A binder for this BrnT family toxin had to cover a surface of mixed chemistry, where aromatic and aliphatic side chains lay beside charged groups, amides and exposed backbone. The problem was to bury the oily parts without depriving the polar ones of hydrogen-bonding partners.

Target sequence: MGGLDQFWQKQLVSIMGFDWNEANQTKNYFKHAVSWQEVEEIFANQPLLILPDQQHSKNEIRYYALGRTNQNKQLLIVFTIRQNLIRVISARNQNKKERQTYAKI

Starting minibinder, 93 residues: DVTVDDFDKLMKELVEILKNAEGMTLREILEKFKKKQEEFAKLAKEFKAMAKKLKEKDPEEYKELRRKYIETNVFIALIIAELEEEIEEEEKQ

The predicted pose of the binder on its target:
Amino acid sequence: MGGLDQFWQKQLVSIMGFDWNEANQTKNYFKHAVSWQEVEEIFANQPLLILPDQQHSKNEIRYYALGRTNQNKQLLIVFTIRQNLIRVISARNQNKKERQTYAKI
Amino acid sequence: DVTVDDFDKLMKELVEILKNAEGMTLREILEKFKKKQEEFAKLAKEFKAMAKKLKEKDPEEYKELRRKYIETNVFIALIIAELEEEIEEEEKQ
């Protein structure tokens, strides 16, 4: 009946920030030239597009975010929300298809 | 200038849409959220215009305002994503 309704009523929680550790804070910089500061920027810029990640949502819902940095670098971020924190799983530059999707919004 | 109260007011309005959703189609709810996203974009522009000065003059207020920006930005985008997914599932039936 209203599983989504109950979910949103119970998940109306404050976002307090980001859940960085040493490994994930530097991983995307060395792998993709994306800093953790740039990752945070896409959530603090417009437009922001979020899409569900149905392939990886077993016990924990994952999302894709398409956004841009303060310097207009276009990123794809895979993330989840845990304990009122955004936990970034991966971050990289958008590919051609993703840039086309992002440009339409 | 944009304040924490501006973001808090918008968040309350978003929650009210969900609370009053009985009798609305998913597309009607989505349209209301998209209109609120446009309102948020105006606050977002104001925040961007003041952010550099605020960060220098009052870094603690800057941190709180940025947090409210991120919270509201993510909430709107997340609900739109879930609504669009549910609409797609209904239309496959």

The starting design met the target mainly through its third helix, with some help from the second. Each variant carried replacements in the binder and was compared with the current lead, initially this design. All structures, and every gain, loss or tie described here, came from computation rather than measurement.

## Variant 1

Ala44 to Leu in helix 2 accompanied Leu78 to Phe and Glu82 to Arg in helix 3. Ala44 had grazed target Gln46, Leu78 had packed against target Ile50 and Tyr63, and Glu82 had touched target Trp8 and hydrogen-bonded to that tyrosine. The variant ranked worse. Leu44 only brushed target Ala44, Phe78 added target Phe7, and Arg82 lay against target Pro52. Losing the tyrosine hydrogen bond may have contributed, although no replacement was isolated.

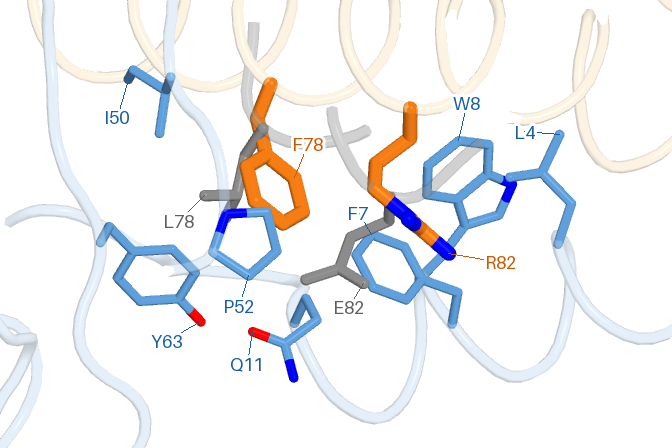
Leu78 to Phe and Glu82 to Arg near target Trp8, Ile50, Pro52 and Tyr63, with old side chains gray, new ones orange and target residues blue. Each close-up shows one of several predicted models, with close polar atoms joined by dashes; a bond that most other predictions lack is treated as absent in the text.

## Variant 2

Leu78 to Phe was combined with Ile79 to Arg and Glu85 to Pro. Beside Leu78, Ile79 had rested on target Trp8, while Glu85 had contacted target Pro52 and hydrogen-bonded to target Gln54. The modelled interaction got weaker, and the binder shifted. Phe78 additionally reached target Phe79 and Ile81, but Arg79 scarcely met the target and Pro85 held no steady contact. A charge in a nonpolar patch and a helix-disrupting proline were both plausible costs.

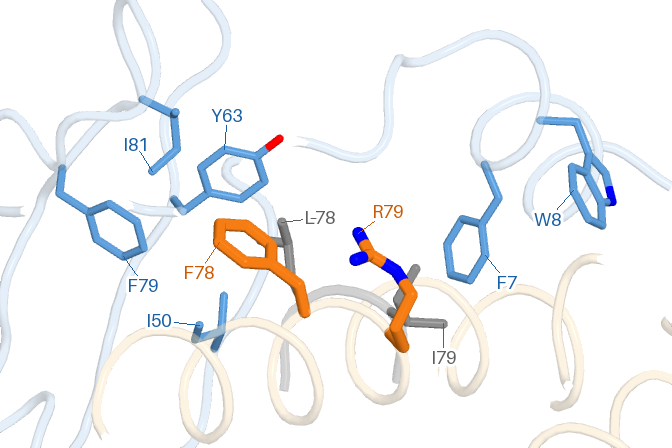
Leu78 to Phe and Ile79 to Arg with target Phe7, Trp8, Ile50 and Tyr63.

## Variant 3

The replacements were Gln37 to Phe, Arg66 to Lys and Asn73 to Thr. Gln37 had brushed target Leu48, and Arg66 had formed a salt bridge with target Glu40. Asn73 had hydrogen-bonded to target Gln46 and the backbone of target Phe43 and Asn45. The variant ranked far worse, with no reliable binding arrangement. Threonine lacks an amide to reproduce that network, but the cause could not be established.

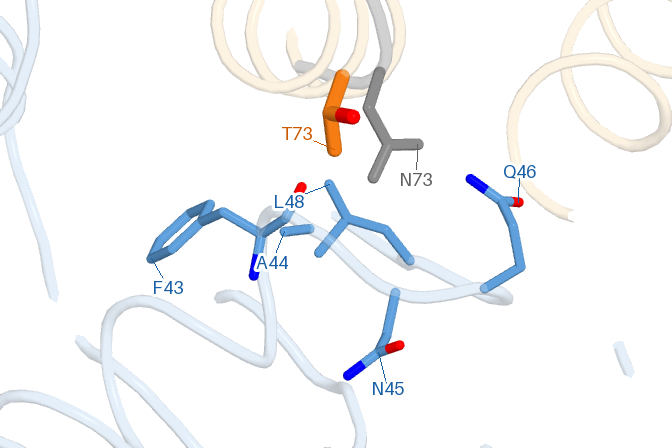
Asn73 to Thr, laid onto the earlier design's pose, with target Phe43, Asn45 and Gln46.

## Variant 4

Three neighbors in helix 3 changed: Ala77 to Val, Leu78 to Met and Ile79 to Val. They had packed, respectively, against target Leu48 and Ile50, Ile50 and Tyr63, and Trp8. Together the replacements were predicted to destabilize the complex greatly. Val77 added target Leu49 and Met78 added target Leu12 and Ile81, but Val79 barely reached the tryptophan. Binder Asn73 also lost its bond to the target Asn45 backbone, suggesting that broader packing came at the expense of the neighboring fit.

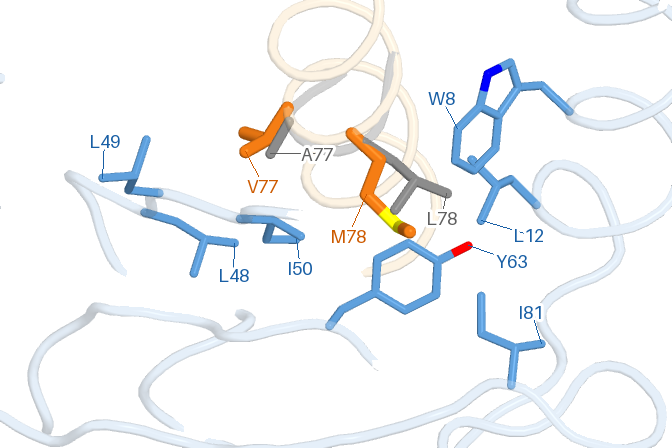
Leu78 to Met and Ala77 to Val with target Leu12, Leu48, Ile50 and Tyr63.

## Variant 5

Glu85 to Tyr altered a residue late in helix 3 that had touched target Pro52 and hydrogen-bonded to target Gln54. The rank was essentially unchanged, and the current lead stayed. Tyr85 packed against both residues without the hydrogen bond, so this edge of the site apparently accepted either kind of contact.

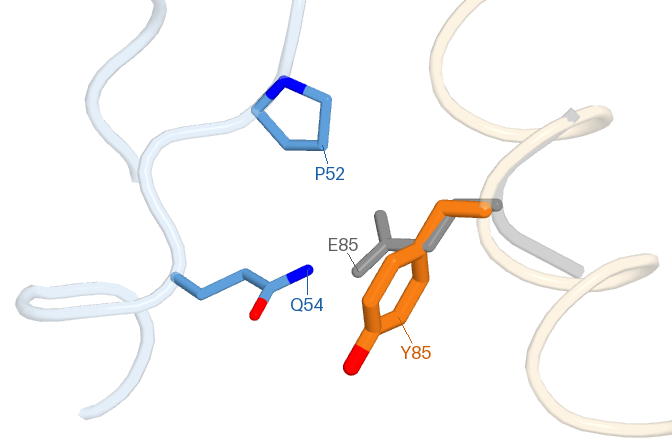
Glu85 to Tyr beside target Pro52 and Gln54.

## Variant 6

Arg66 to Met replaced the helix 3 partner of target Glu40. The design was predicted to bind more weakly. Met66 settled against target Ala44, but its neutral side chain could not form the salt bridge. As a lone replacement, it suggested that charge pairing here was worth more than a small nonpolar contact.

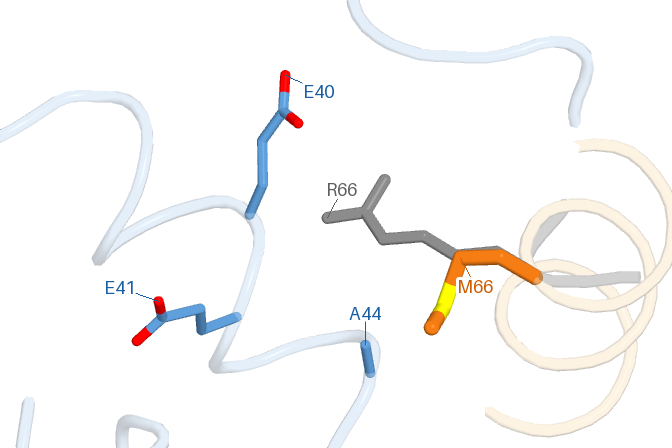
Arg66 to Met near target Glu40, Glu41 and Ala44.

## Variant 7

This variant carried Arg67 to Tyr, Ile79 to Thr and Ala81 to Phe. Arg67 had hydrogen-bonded to the target Ile15 backbone and touched target Met16; Ile79 had contacted target Trp8, and Ala81 target Ile50. It was far inferior by the score, and the binder moved. Tyr67 lay on target Gly17 and Phe18 without the backbone bond, Thr79 hardly touched the target, and Phe81 spread across target Ile50, Leu51 and Pro52. The new rings may have displaced the helix, since binder Phe75 and Glu82 lost contacts too.

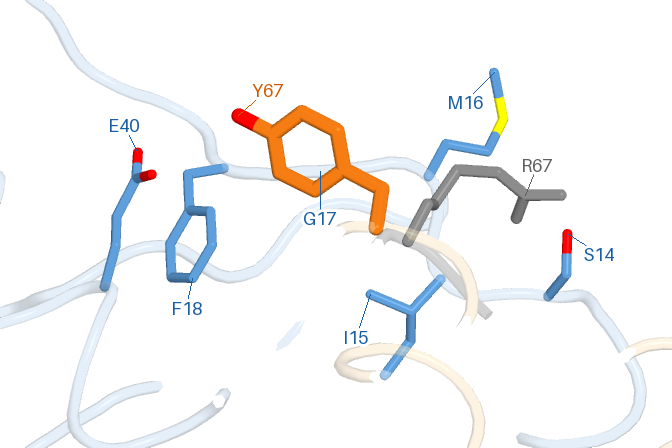
Arg67 to Tyr with target Ile15, Met16, Gly17 and Phe18.

## Variant 8

Tyr69 to Trp, Glu71 to Asp and Asn73 to Glu all involved residues hydrogen-bonded to target backbone: Tyr69 at Ala44, Glu71 at Ile15, and Asn73 at Phe43 and Asn45. The ranking fell steeply, and no placement of the binder could be trusted. Unlike an amide, charged glutamate cannot donate a hydrogen bond to a backbone carbonyl, which offered one possible explanation among the three changes.

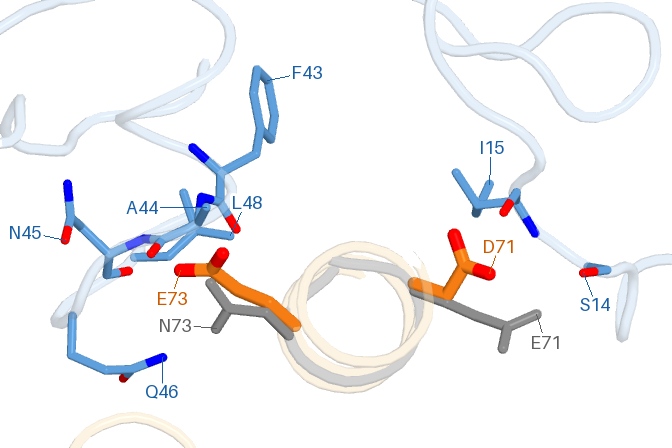
Glu71 to Asp and Asn73 to Glu, laid onto the earlier design's pose, with target Ile15, Phe43, Asn45 and Gln46.

## Variant 9

Met11 to Lys in helix 1 accompanied Asn73 to Gln and Ala77 to Glu. Met11 had made no steady target contact, Asn73 had bonded to target Phe43, Asn45 and Gln46, and Ala77 had touched target Leu48 and Ile50. The variant was superior by the score and became the current lead, carrying all three replacements forward. Gln73 preserved the hydrogen-bond network, Glu77 still packed on target Ile50, and Lys11 grazed target Val13 and Ser14. Keeping an amide probably made the change at 73 tolerable, but the contacts did not explain the gain.

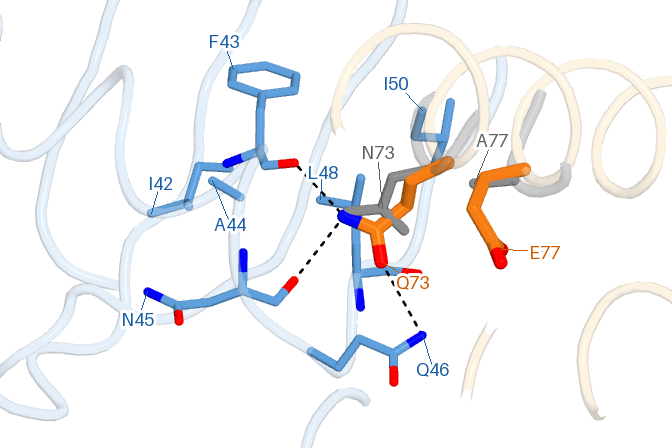
Asn73 to Gln and Ala77 to Glu with target Phe43, Asn45, Gln46 and Ile50.

## Variant 10

Leu26 to Tyr enlarged a helix 2 residue that had just reached target Leu4. The modelled interaction stayed about as strong, and the replacement was not kept. Tyr26 packed against target Met1 and Leu4, but covering this possibly mobile chain end seemed to add little.

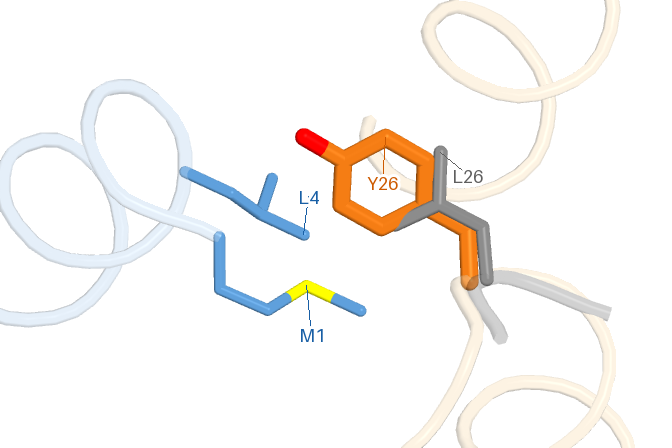
Leu26 to Tyr beside target Met1 and Leu4.

## Variant 11

Leu78 to Ile moved the branch point of the side chain resting on target Ile50 and Tyr63. This was predicted to stabilize the complex, and the variant became the current lead. Ile78 kept both contacts and added target Leu12 and Phe79, while binder Phe75 gained target Trp8 and binder Ile79 gained target Leu12. With size and hydrophobicity essentially unchanged, a better-fitting shape was the likely reason.

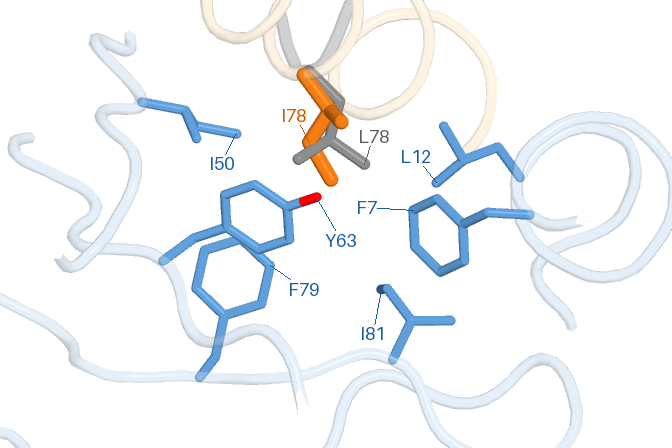
Leu78 to Ile among target Leu12, Ile50, Tyr63 and Phe79.

## Variant 12

The replacements were Arg67 to Phe, Ile78 to Phe and Ile79 to Trp. Arg67 had engaged target Ile15 and Met16, Ile78 had filled the patch around target Tyr63, and Ile79 had touched target Leu4 and Leu12. The design ranked far worse and yielded no dependable complex. Adjacent large rings may have crowded the patch, and Phe67 lacked arginine's hydrogen-bond donors.

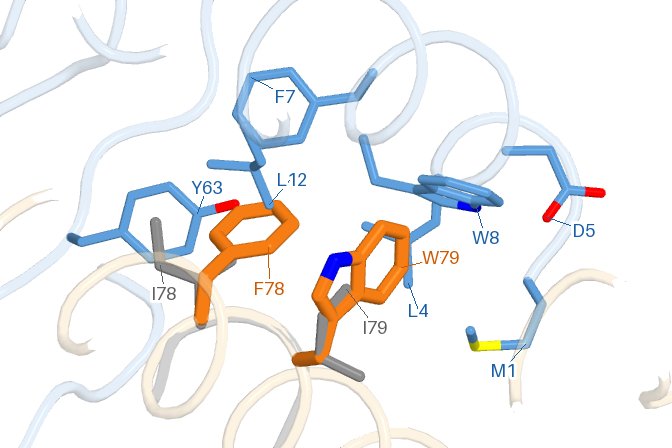
Ile78 to Phe and Ile79 to Trp, laid onto the earlier design's pose, with target Leu4, Trp8, Leu12 and Tyr63.

## Variant 13

Tyr69 to Asp came with Gln73 to Ser and Glu82 to Ile. Tyr69 had covered target Ala44, Gln73 had held the amide network, and Glu82 had touched target Leu4 and hydrogen-bonded to target Tyr63. Predicted binding was much weaker. Asp69 and Ser73 only skimmed the target, and Ile82 retained just the leucine contact. Serine was presumably too short for the network, though all three replacements gave up interactions.

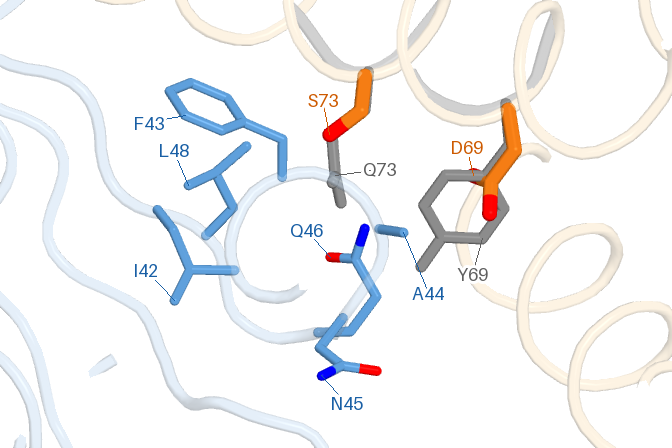
Gln73 to Ser and Tyr69 to Asp with target Phe43, Ala44, Asn45 and Gln46.

## Variant 14

Tyr69 to Ser and Val74 to Ile accompanied a reversal, Ile78 to Leu. Tyr69 had touched target Ala44, Val74 target Ile15 and Phe43, and Ile78 the patch around target Tyr63. The modelled interaction got much weaker. Ser69 made no lasting contact, Ile74 exchanged target Ile15 for Ile86, and Leu78 lost target Leu12 and Phe79. The reversal probably contributed, given variant 11, but the other replacements may have deepened the loss.

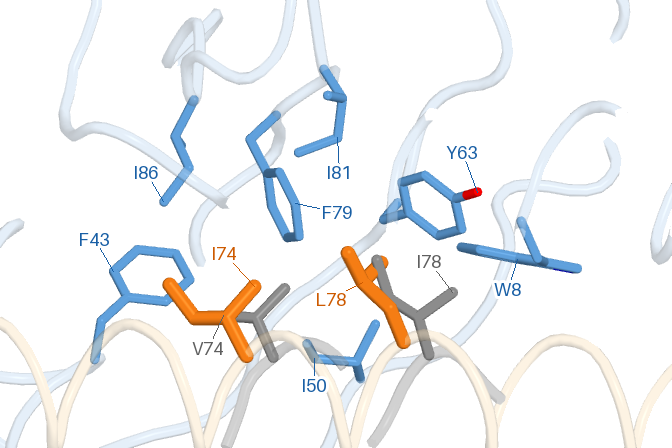
Ile78 to Leu and Val74 to Ile with target Phe43, Ile50, Tyr63 and Ile86.

## Variant 15

Helix 2 received Phe40 to Tyr, Ala41 to Leu and Lys48 to His. The first two positions had brushed target Gln46, and the third target Asn45. The result was markedly inferior by the score. Tyr40 remained marginal, while Leu41 packed on target Gln46 and His48 hydrogen-bonded to it. However, binder Arg67 and Glu71 lost their bonds to the target Ile15 backbone, hinting that added bulk here unsettled helix 3.

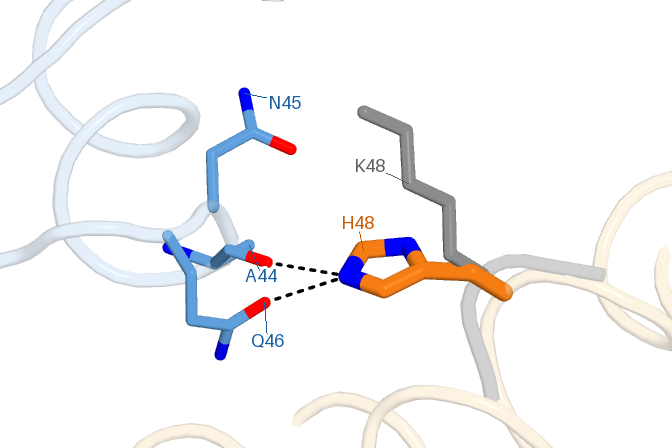
Lys48 to His near target Ala44, Asn45 and Gln46.

## Variant 16

Ala44 to Gln lengthened a helix 2 side chain that had packed against target Gln46. Alone, it was predicted to destabilize the complex substantially. Gln44 kept the contact, but binder Glu71 and Gln73 lost backbone bonds to target Ile15 and Asn45, respectively. The position probably had little spare room, consistent with the leucine tried in variant 1.

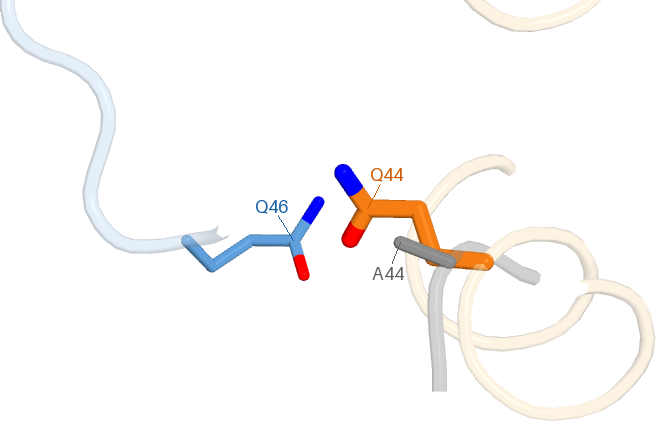
Ala44 to Gln beside target Gln46.

## Variant 17

Glu71 to Leu replaced a helix 3 residue that had packed on target Ile15 and hydrogen-bonded to its backbone. The variant ranked worse. Leu71 covered target Ile15, Met16 and Gly17 without that bond, and binder Val15 and Leu18 left target Trp8. The additional nonpolar contact apparently did not compensate for these losses.

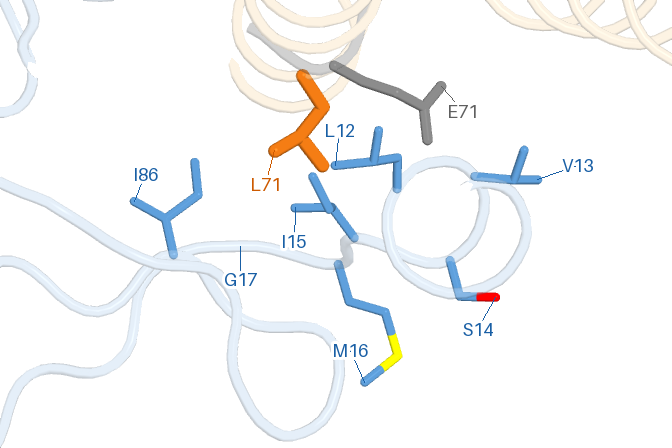
Glu71 to Leu with target Ile15, Met16 and Gly17.

## Variant 18

Ala41 to Gly, Tyr69 to Leu and Glu71 to Pro were made together. Ala41 had grazed target Gln46, Tyr69 had covered target Ala44, and Glu71 had bonded to target Ile15. The design was comparable by the score and was not adopted. Gly41 had no steady contact, while Leu69 and Pro71 still packed on target Ala44 and Ile15, respectively. The contacts did not explain why losses resembling those of variant 17 were tolerated, but the Glu71 hydrogen bond was evidently dispensable in this combination.

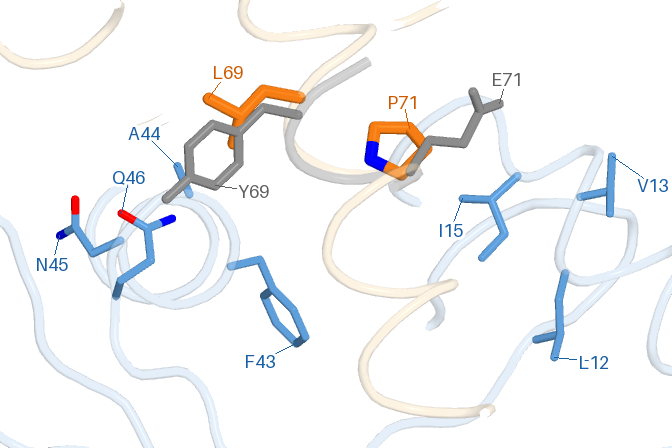
Tyr69 to Leu and Glu71 to Pro with target Ile15, Phe43 and Ala44.

## The final design and the target's preferences

Variant 11 was the best overall, combining Met11 to Lys, Asn73 to Gln, Ala77 to Glu and Leu78 to Ile. It ranked better than the start, with a confidently predicted interface.

Final sequence: DVTVDDFDKLKKELVEILKNAEGMTLREILEKFKKKQEEFAKLAKEFKAMAKKLKEKDPEEYKELRRKYIETQVFIEIIIAELEEEIEEEEKQ

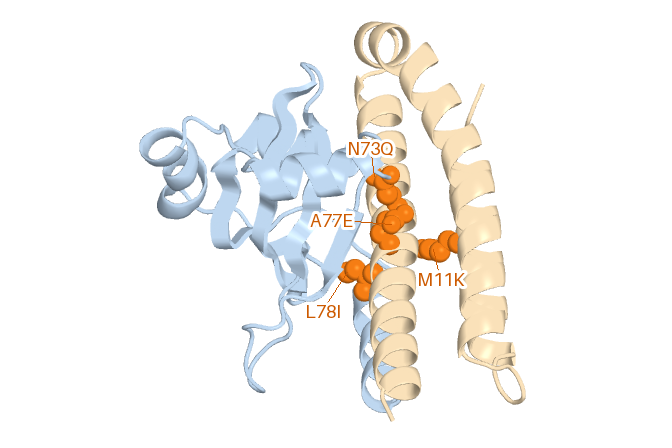
The final complex, with the target pale blue, the binder pale orange and side chains differing from the start as orange spheres.

The predictions favored a closely fitted nonpolar face on binder helix 3. Ile70 and Val74 covered target Phe43, Phe75 and Ile79 met target Leu12 and its neighbors, and Ile78, the only isolated improvement, lay among target Leu12, Ile50, Tyr63 and Phe79. Around this face, the best designs had Arg66 opposite target Glu40, Arg67 at the target Ile15 backbone, an amide at 73 for target Phe43, Asn45 and Gln46, and Glu82 at target Tyr63. Of these polar partners, only Arg66 was tested alone.

The predictions also favored a small residue at binder position 44 and a sizeable nonpolar surface at 69, while tyrosine at 26 or 85 made little difference. They disfavored methionine at 66 and leucine at 71 and, within combined replacements, aromatic rings at 67 or 78, any tested substitute for Ile79, and loss of the amide at 73. Extra contact seldom helped when it disturbed existing hydrogen bonds.